Nanobody design against Penicillium nuclear transport factor 2

The target is nuclear transport factor 2 from Penicillium, a member of the protein family that carries Ran into the nucleus. The site is a largely helical face near its N-terminus, together with a neighbouring stretch of strand and loop near its C-terminus. All structures and outcomes described here come from computational prediction, and real binding may differ.

Target sequence: MADFKEIAQNFVTYYYTNFDADRTKLAMLYREESNLTFQEADVQGAAAIMEKITTLGFNQVRHEITSIDTQPTPAGGLIVTVIGGLITDGEERPQNFYQTFHLVPEANGGFWVANDMFRLTFPIA

Starting nanobody: QVQLQESGGGLVQAGGSLRLSCAASGRTDSINVMAWFRQTPGKEREFVAAIVLSNGYTLYADSVKGRLTISRGNAKNTVSLQMNVLKPDDTAVYYCAAYGVEDRLFFAYWGQGTQVTVSS

Modelled complex:
Amino acid sequence: MADFKEIAQNFVTYYYTNFDADRTKLAMLYREESNLTFQEADVQGAAAIMEKITTLGFNQVRHEITSIDTQPTPAGGLIVTVIGGLITDGEERPQNFYQTFHLVPEANGGFWVANDMFRLTFPIA
Amino acid sequence: QVQLQESGGGLVQAGGSLRLSCAASGRTDSINVMAWFRQTPGKEREFVAAIVLSNGYTLYADSVKGRLTISRGNAKNTVSLQMNVLKPDDTAVYYCAAYGVEDRLFFAYWGQGTQVTVSS
């Protein structure tokens, strides 16, 4: 049995590899019930979430992962929080970010994203 | 429904090279990312590299950048990990992973792993 930490690592690898390569591929992970918080903006539904992600105003992006924290939920899902650095067009230094996903399982063992919260942070001095 | 088979592991002296391969079989239509992880005894598996099968985009862990190269193999749903200038710290079991979305759900699969041992 794969433990929930391995599930989270797999998902994070998939998510950011596709985000950086072709973020339109992520559309299939979100549903009408999905909610995204991106900085101060709240967006609901697969179409609106993908509109937000695809219009972020940068062409090239690379995520670097520092840590992944994971907890199971009573309903069999996972809360996954990623801390890392985001490098965008023309920037040399990563910006710190965190992103939290709520992965909801289905009977056949797959997951979709019900909640997604992203925030750029500042370094601790 | 997806089976992964790693190959190419073995014993090599420090400074040497190895090429690992992984092939996915079964219901592979939904697989679009493949990756390598490694695990040393007493530690959690760590990410090494990933590749998007459709366009070849790659992602590497900082610790292996420039020494290890992931690429798509000759056969469909096959990836390799070229490992150069190997160090004793690269000794680990290397696992292949494959990921995809089917019916709007994320799925992941693991291989059984292949041992790489780098002697000083």
């Amino acid at each position: 049995m794969a433990d929930f930490k391995e599930i989270a690592q797999n998902f994070v690898t998939y998510y950011y590899t596709n985000f950086d390569a072709d973020r339109t591929k992520l559309a299939m992970l979100y549903r009408e019930e999905s909610n995204l918080t991106f900085q101060e903006a709240d967006v609901q539904g697969a179409a609106a979430i993908m509109e937000k992600i695809t219009t972020l105003g940068f062409n090239q992006v690379r995520h670097e992962i520092t840590s992944i924290d994971t907890q199971p939920t009573p309903a069999g899902g996972l809360i996954v929080t990623v801390i890392g650095g985001l490098i965008t067009d023309g920037e040399e230094r990563p910006q710190n970010f965190y992103q939290t996903f709520h992965l909801v399982p289905e009977a056949n063992g797959g997951f979709w994203v019900a909640n997604d919260m992203f925030r750029l942070t500042f370094p601790i001095a | 429904q997806v089976q992964l088979q790693e190959s190419g592991g073995g014993l090599v002296q420090a400074g040497g090279s190895l090429r690992l391969s992984c092939a996915a079989s079964g219901r592979t239509d939904s697989i679009n990312v493949m990756a390598w992880f490694r695990q040393t005894p007493g530690k959690e598996r760590e990410f090494v590299a990933a590749i998007v099968l459709s366009n070849g985009y790659t992602l590497y862990a900082d610790s292996v950048k420039g020494r290890l190269t992931i690429s798509r193999g000759n056969a469909k749903n096959t990836v390799s990990l070229q490992m150069n200038v190997l160090k004793p710290d690269d000794t680990a079991v290397y696992y292949c992973a494959a990921y995809g979305v089917e019916d709007r759900l994320f799925f992941a699969y693991w291989g059984q792993g292949t041992q790489v041992t780098v002697s000083s």

Numbering is sequential along each chain and does not follow an antibody scheme. In the starting design, the binder's CDR3 lies across target N10, F11 and Y14 and reaches M28, L29 and the segment from E106 to W112. CDR1, CDR2 and the framework add contacts along the helical face. This design is the first running best, and each edit is made on, and compared with, the running best at that point.

V101D is predicted to impair binding severely. Binder V101, in CDR3, rests against target Y14, M28 and L29, whereas the aspartate design cannot be placed on the target with confidence. A carboxylate is probably too costly to strip of water in such a nonpolar patch.

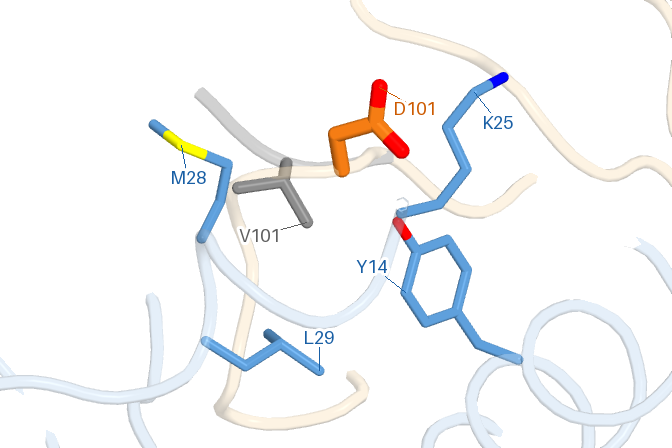
V101D overlaid on the earlier pose, with the old side chain in gray, the new one in orange and target Y14, K25, M28 and L29 in blue. Only one of the repeated predictions is pictured each time, with dashes for its possible hydrogen bonds; only those that persist from model to model count as bonds in the text.

With L105A, the nanobody is expected to be a weaker binder. The CDR3 leucine lies against target E106, G110, F111 and W112, while alanine only grazes G109 and G110. The pose shifts, and binder V33 and Y99 lose contact with target Y14, suggesting that the leucine's bulk helps set the position of the whole nanobody.

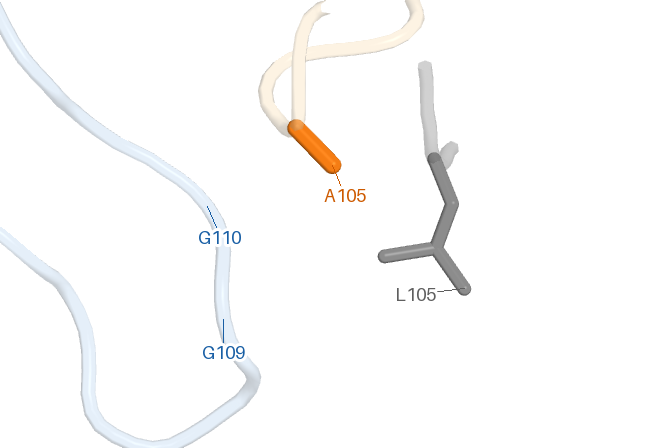
L105A near target G109 and G110, with the old binder overlaid on the new pose.

F106Q is predicted to diminish binding greatly. Binder F106, also in CDR3, nestles against target N10, F11 and Y14, and its backbone hydrogen-bonds to that of target F111. Glutamine keeps only the Y14 contact, and binder V101 loses target L29. A flexible polar side chain seems a poor substitute for a ring among these aromatic neighbours.

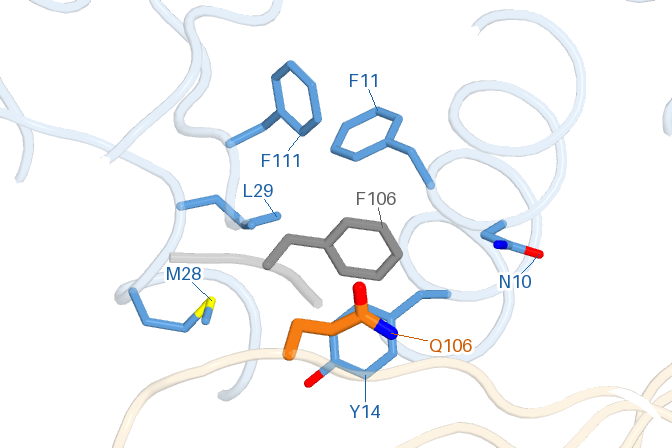
F106Q with target N10, F11, Y14, M28, L29 and F111.

Proline at the same position, F106P, is expected to give a much weaker binder. No reliable pose emerges to replace the phenylalanine's contacts. Proline lacks both the aromatic ring and a backbone NH, and it restricts the loop, so it could disturb the packing as well as the pairing with target F111.

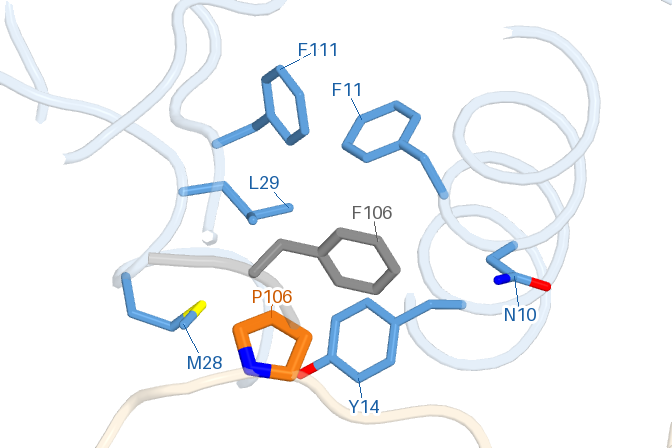
F106P with target N10, F11, Y14, M28, L29 and F111.

The V101N design is expected to be a far weaker binder. Where valine met target Y14, M28 and L29, asparagine leaves the binding mode uncertain. Since asparagine is neutral, charge alone is unlikely to explain the aspartate result. The patch appears to disfavor polar groups, and valine's branched shape may matter too.

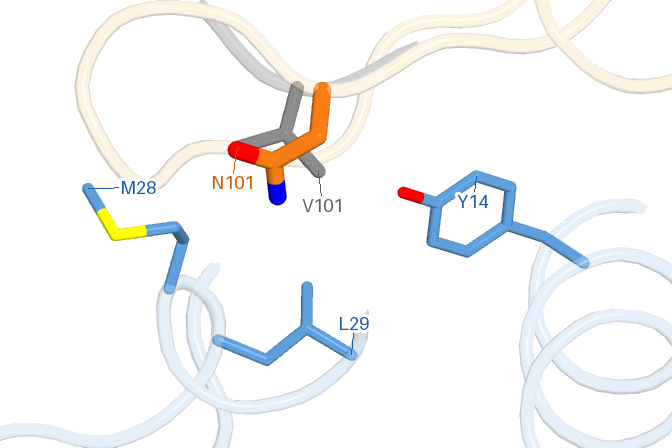
V101N beside target Y14, M28 and L29.

F107N is predicted to impair binding sharply. This CDR3 phenylalanine covers target N108, G109 and G110, and with asparagine the complex has no dependable pose. Glycines leave the backbone accessible to a flat ring, and a small amide probably cannot cover that surface in the same way.

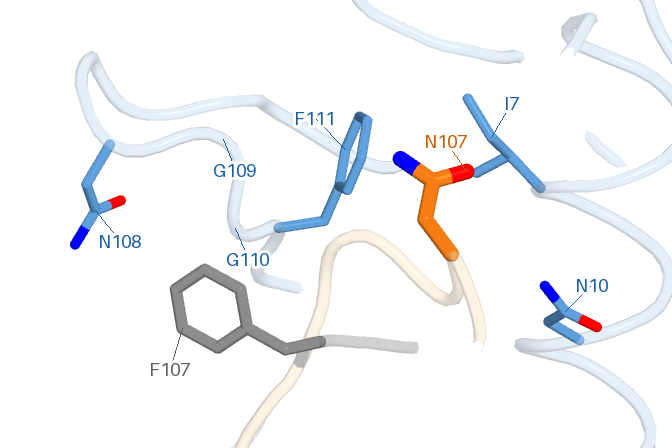
F107N overlaid on the earlier pose, with target I7, N10, N108, G109, G110 and F111.

In CDR1, I31L is predicted to diminish binding greatly. Neither side chain makes lasting contact with the target, so direct contacts do not explain the result. Elsewhere, binder V33, V101 and R104 lose their respective contacts with target Y14, L29 and Y30, while binder V52 and L59 come against T17. The isoleucine may support the shape of the loops indirectly.

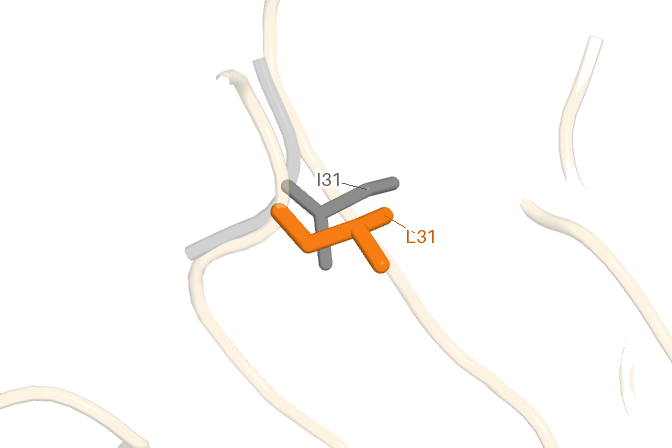
I31L, with no target residue close enough to be drawn.

L105P is expected to make a much weaker binder. The leucine's fit against target E106 and G110 through W112 gives way to an unresolved binding mode. Like alanine, proline lacks leucine's reach, and it may also bend the backbone just before binder F106 pairs with the target strand.

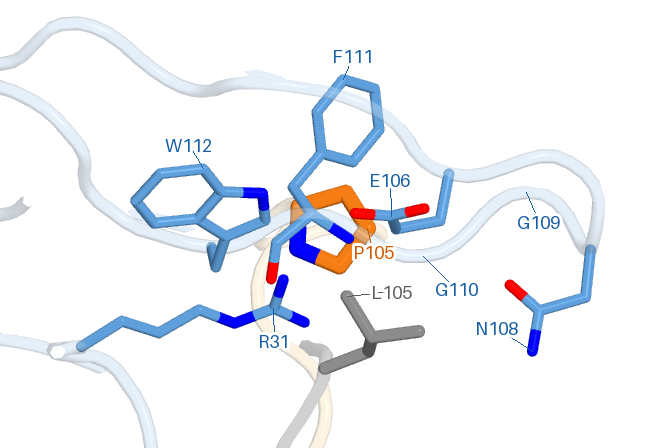
L105P overlaid on the earlier pose, with target R31, E106 and N108 through W112.

F106I is predicted to impair binding heavily. Isoleucine still meets target F11 and Y14 and adds L29, but it gives up N10 and the backbone hydrogen bond to F111. Binder Y99, V101 and L105 also lose contacts. Hydrophobicity alone appears insufficient here, and the size and flatness of the ring probably count.

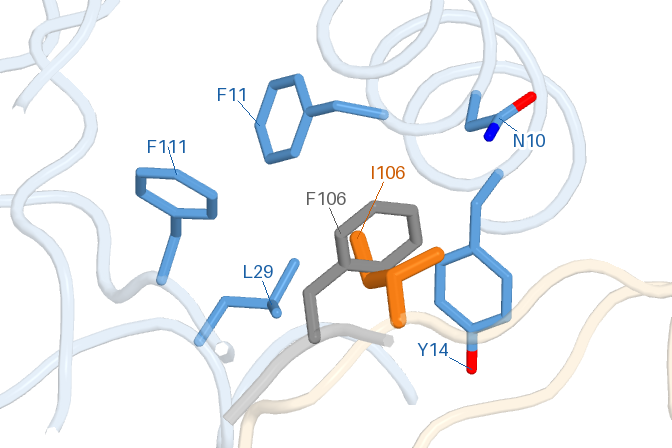
F106I with target N10, F11, Y14, L29 and F111.

The CDR3 edit R104W is expected to give a far weaker binder. Arginine leans on target M28 and hydrogen-bonds to the Y30 backbone, although it also brings a positive charge close to target R31. Tryptophan removes that charge but yields no trustworthy pose, perhaps because the loop cannot accommodate its bulk.

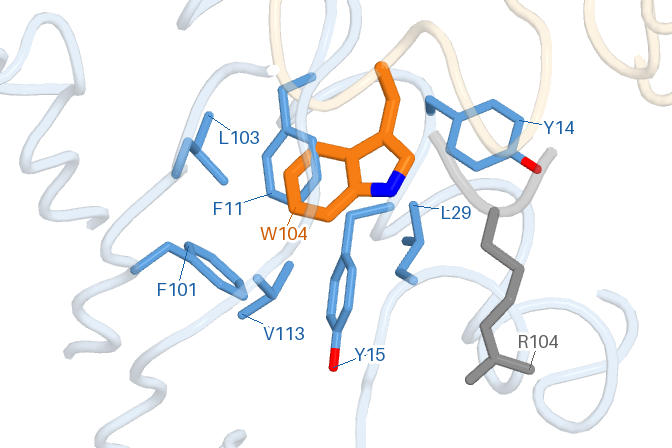
R104W overlaid on the earlier pose, with target F11, Y14, Y15, L29, F101, L103 and V113.

R104Y is predicted to diminish binding steeply. The arginine's contacts with target M28 and Y30 again give way to an uncertain placement. Taken with tryptophan, this suggests that a large, rigid ring is unsuitable here, even one able to form a hydrogen bond. The starting design remains the running best.

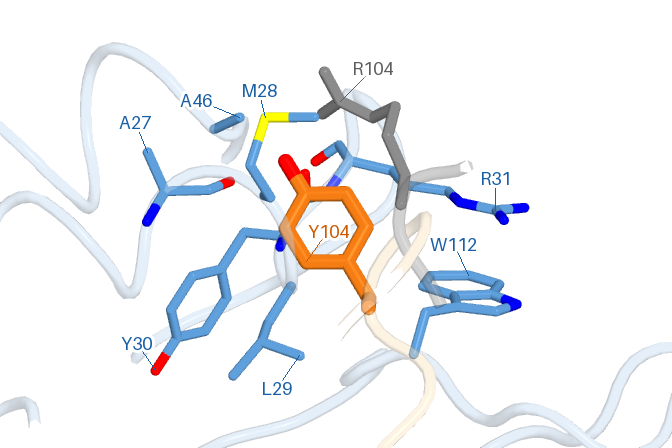
R104Y overlaid on the earlier pose, with target A27 through R31, A46 and W112.

R104G is predicted to improve binding. Glycine gives up the hydrogen bond to target Y30 and only brushes M28, L29, F111 and W112, but the like-charge encounter with R31 is gone. The aromatic edits also removed the charge, so the benefit probably depends on glycine's small size or backbone freedom, possibly together with relief of the repulsion. R104G is carried forward in the running best.

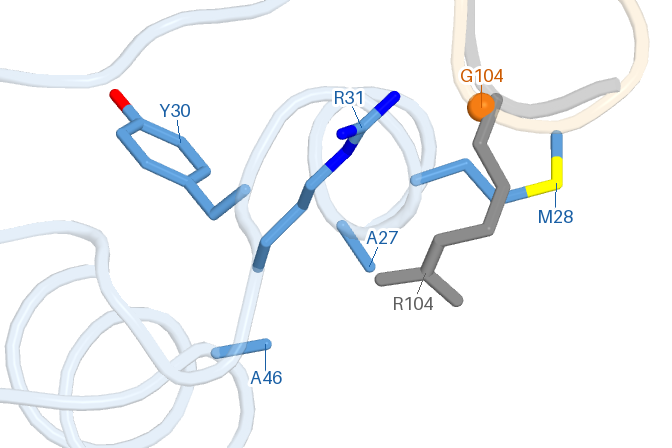
R104G with target A27, M28, Y30, R31 and A46.

Adding G100L in CDR3 is predicted to boost binding. Glycine lightly touches target Y14, and leucine has no persistent target contact. The gain appears in CDR1, where binder N32 settles against Y14, a contact also seen in the starting design, and forms a new hydrogen bond to target N18. The leucine may brace the loops from within the binder. The running best now carries G100L/R104G.

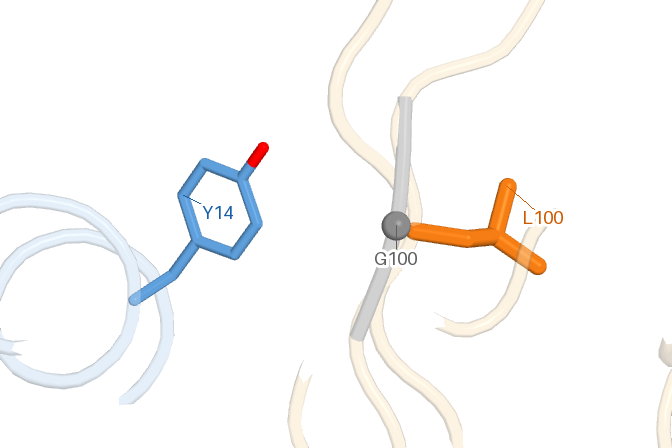
G100L beside target Y14.

The F106M design is expected to be a much weaker binder. Methionine preserves the contacts with target F11 and Y14 and the backbone hydrogen bond to F111, but loses N10, and binder V101 parts from target L29. Keeping the backbone bond is therefore not enough. Glutamine, isoleucine and methionine all lose N10, which suggests that phenylalanine is especially suited to spanning this part of the helix.

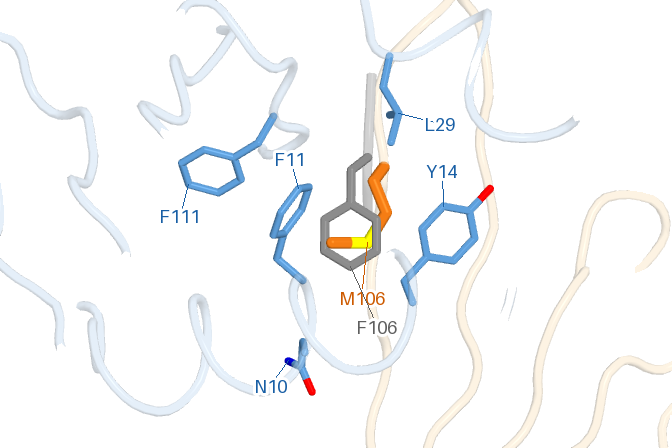
F106M with target N10, F11, Y14, L29 and F111.

N32L, in CDR1, is predicted to impair binding severely. In the running best, asparagine rests on target Y14 and hydrogen-bonds to N18, whereas the leucine design has no convincing pose. Leucine is similar in size but its side chain cannot form that bond, so the polar amide is probably what this spot needs.

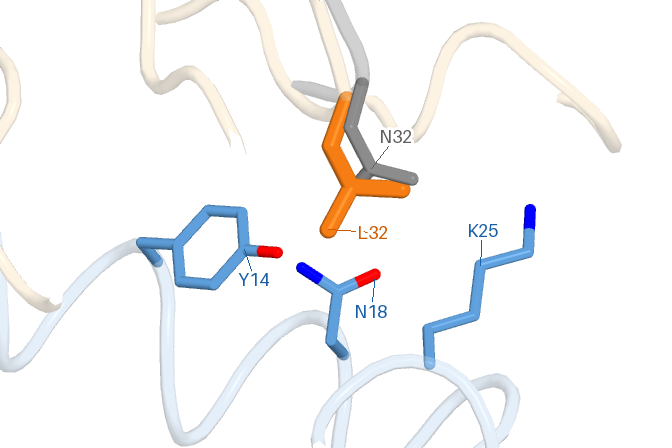
N32L overlaid on the earlier pose, with target Y14, N18 and K25.

With A108Y, the nanobody is expected to be a stronger binder. The CDR3 alanine touches only target N10, while tyrosine extends across E6, I7 and N10 and hydrogen-bonds to E6. Binder W110 also comes against E6. The salt bridges from framework E44 and R45 to target K5 and E6 are lost, so the added packing and hydrogen bonding apparently outweigh them. The edit is kept.

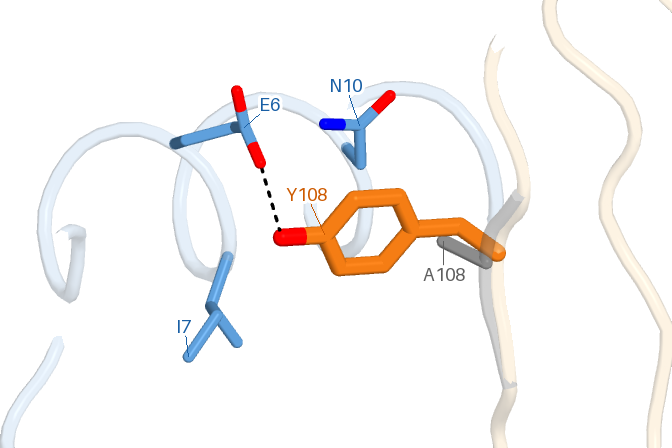
A108Y with target E6, I7 and N10.

The best design overall is G100L/R104G/A108Y. It is expected to be a much stronger binder than the starting nanobody, and its interface is predicted with confidence.

Final sequence: QVQLQESGGGLVQAGGSLRLSCAASGRTDSINVMAWFRQTPGKEREFVAAIVLSNGYTLYADSVKGRLTISRGNAKNTVSLQMNVLKPDDTAVYYCAAYLVEDGLFFYYWGQGTQVTVSS

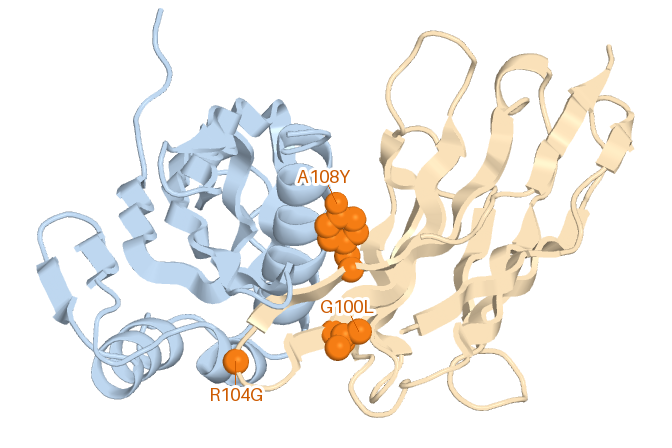
The final complex, with the target in pale blue, the binder in pale orange and the side chains that differ from the start as orange spheres.

The predictions favor a binder whose CDR3 lays a closely fitted nonpolar surface across the target's helices and adjacent strand. That means phenylalanine at binder position 106, against target N10, F11 and Y14 and paired through its backbone with F111. Around it, they favor valine at 101 for target Y14 and L29, leucine at 105 for the strand around W112, and phenylalanine at 107 over N108 through G110. Binder Y99 also holds target N10, T13 and Y14, though no edit tests it.

At the edges, the favored side chains combine packing with a hydrogen bond, as binder N32 does at target Y14 and N18, and binder Y108 does at E6. Glycine is preferred at binder position 104, near target R31, and leucine at 100 and isoleucine at 31 seem to help indirectly. The predictions argue against polar replacements at binder positions 101, 106 and 107, aliphatic substitutes at 106, a shortened side chain at 105, proline at 105 or 106, bulky aromatics at 104, and loss of the amide at 32.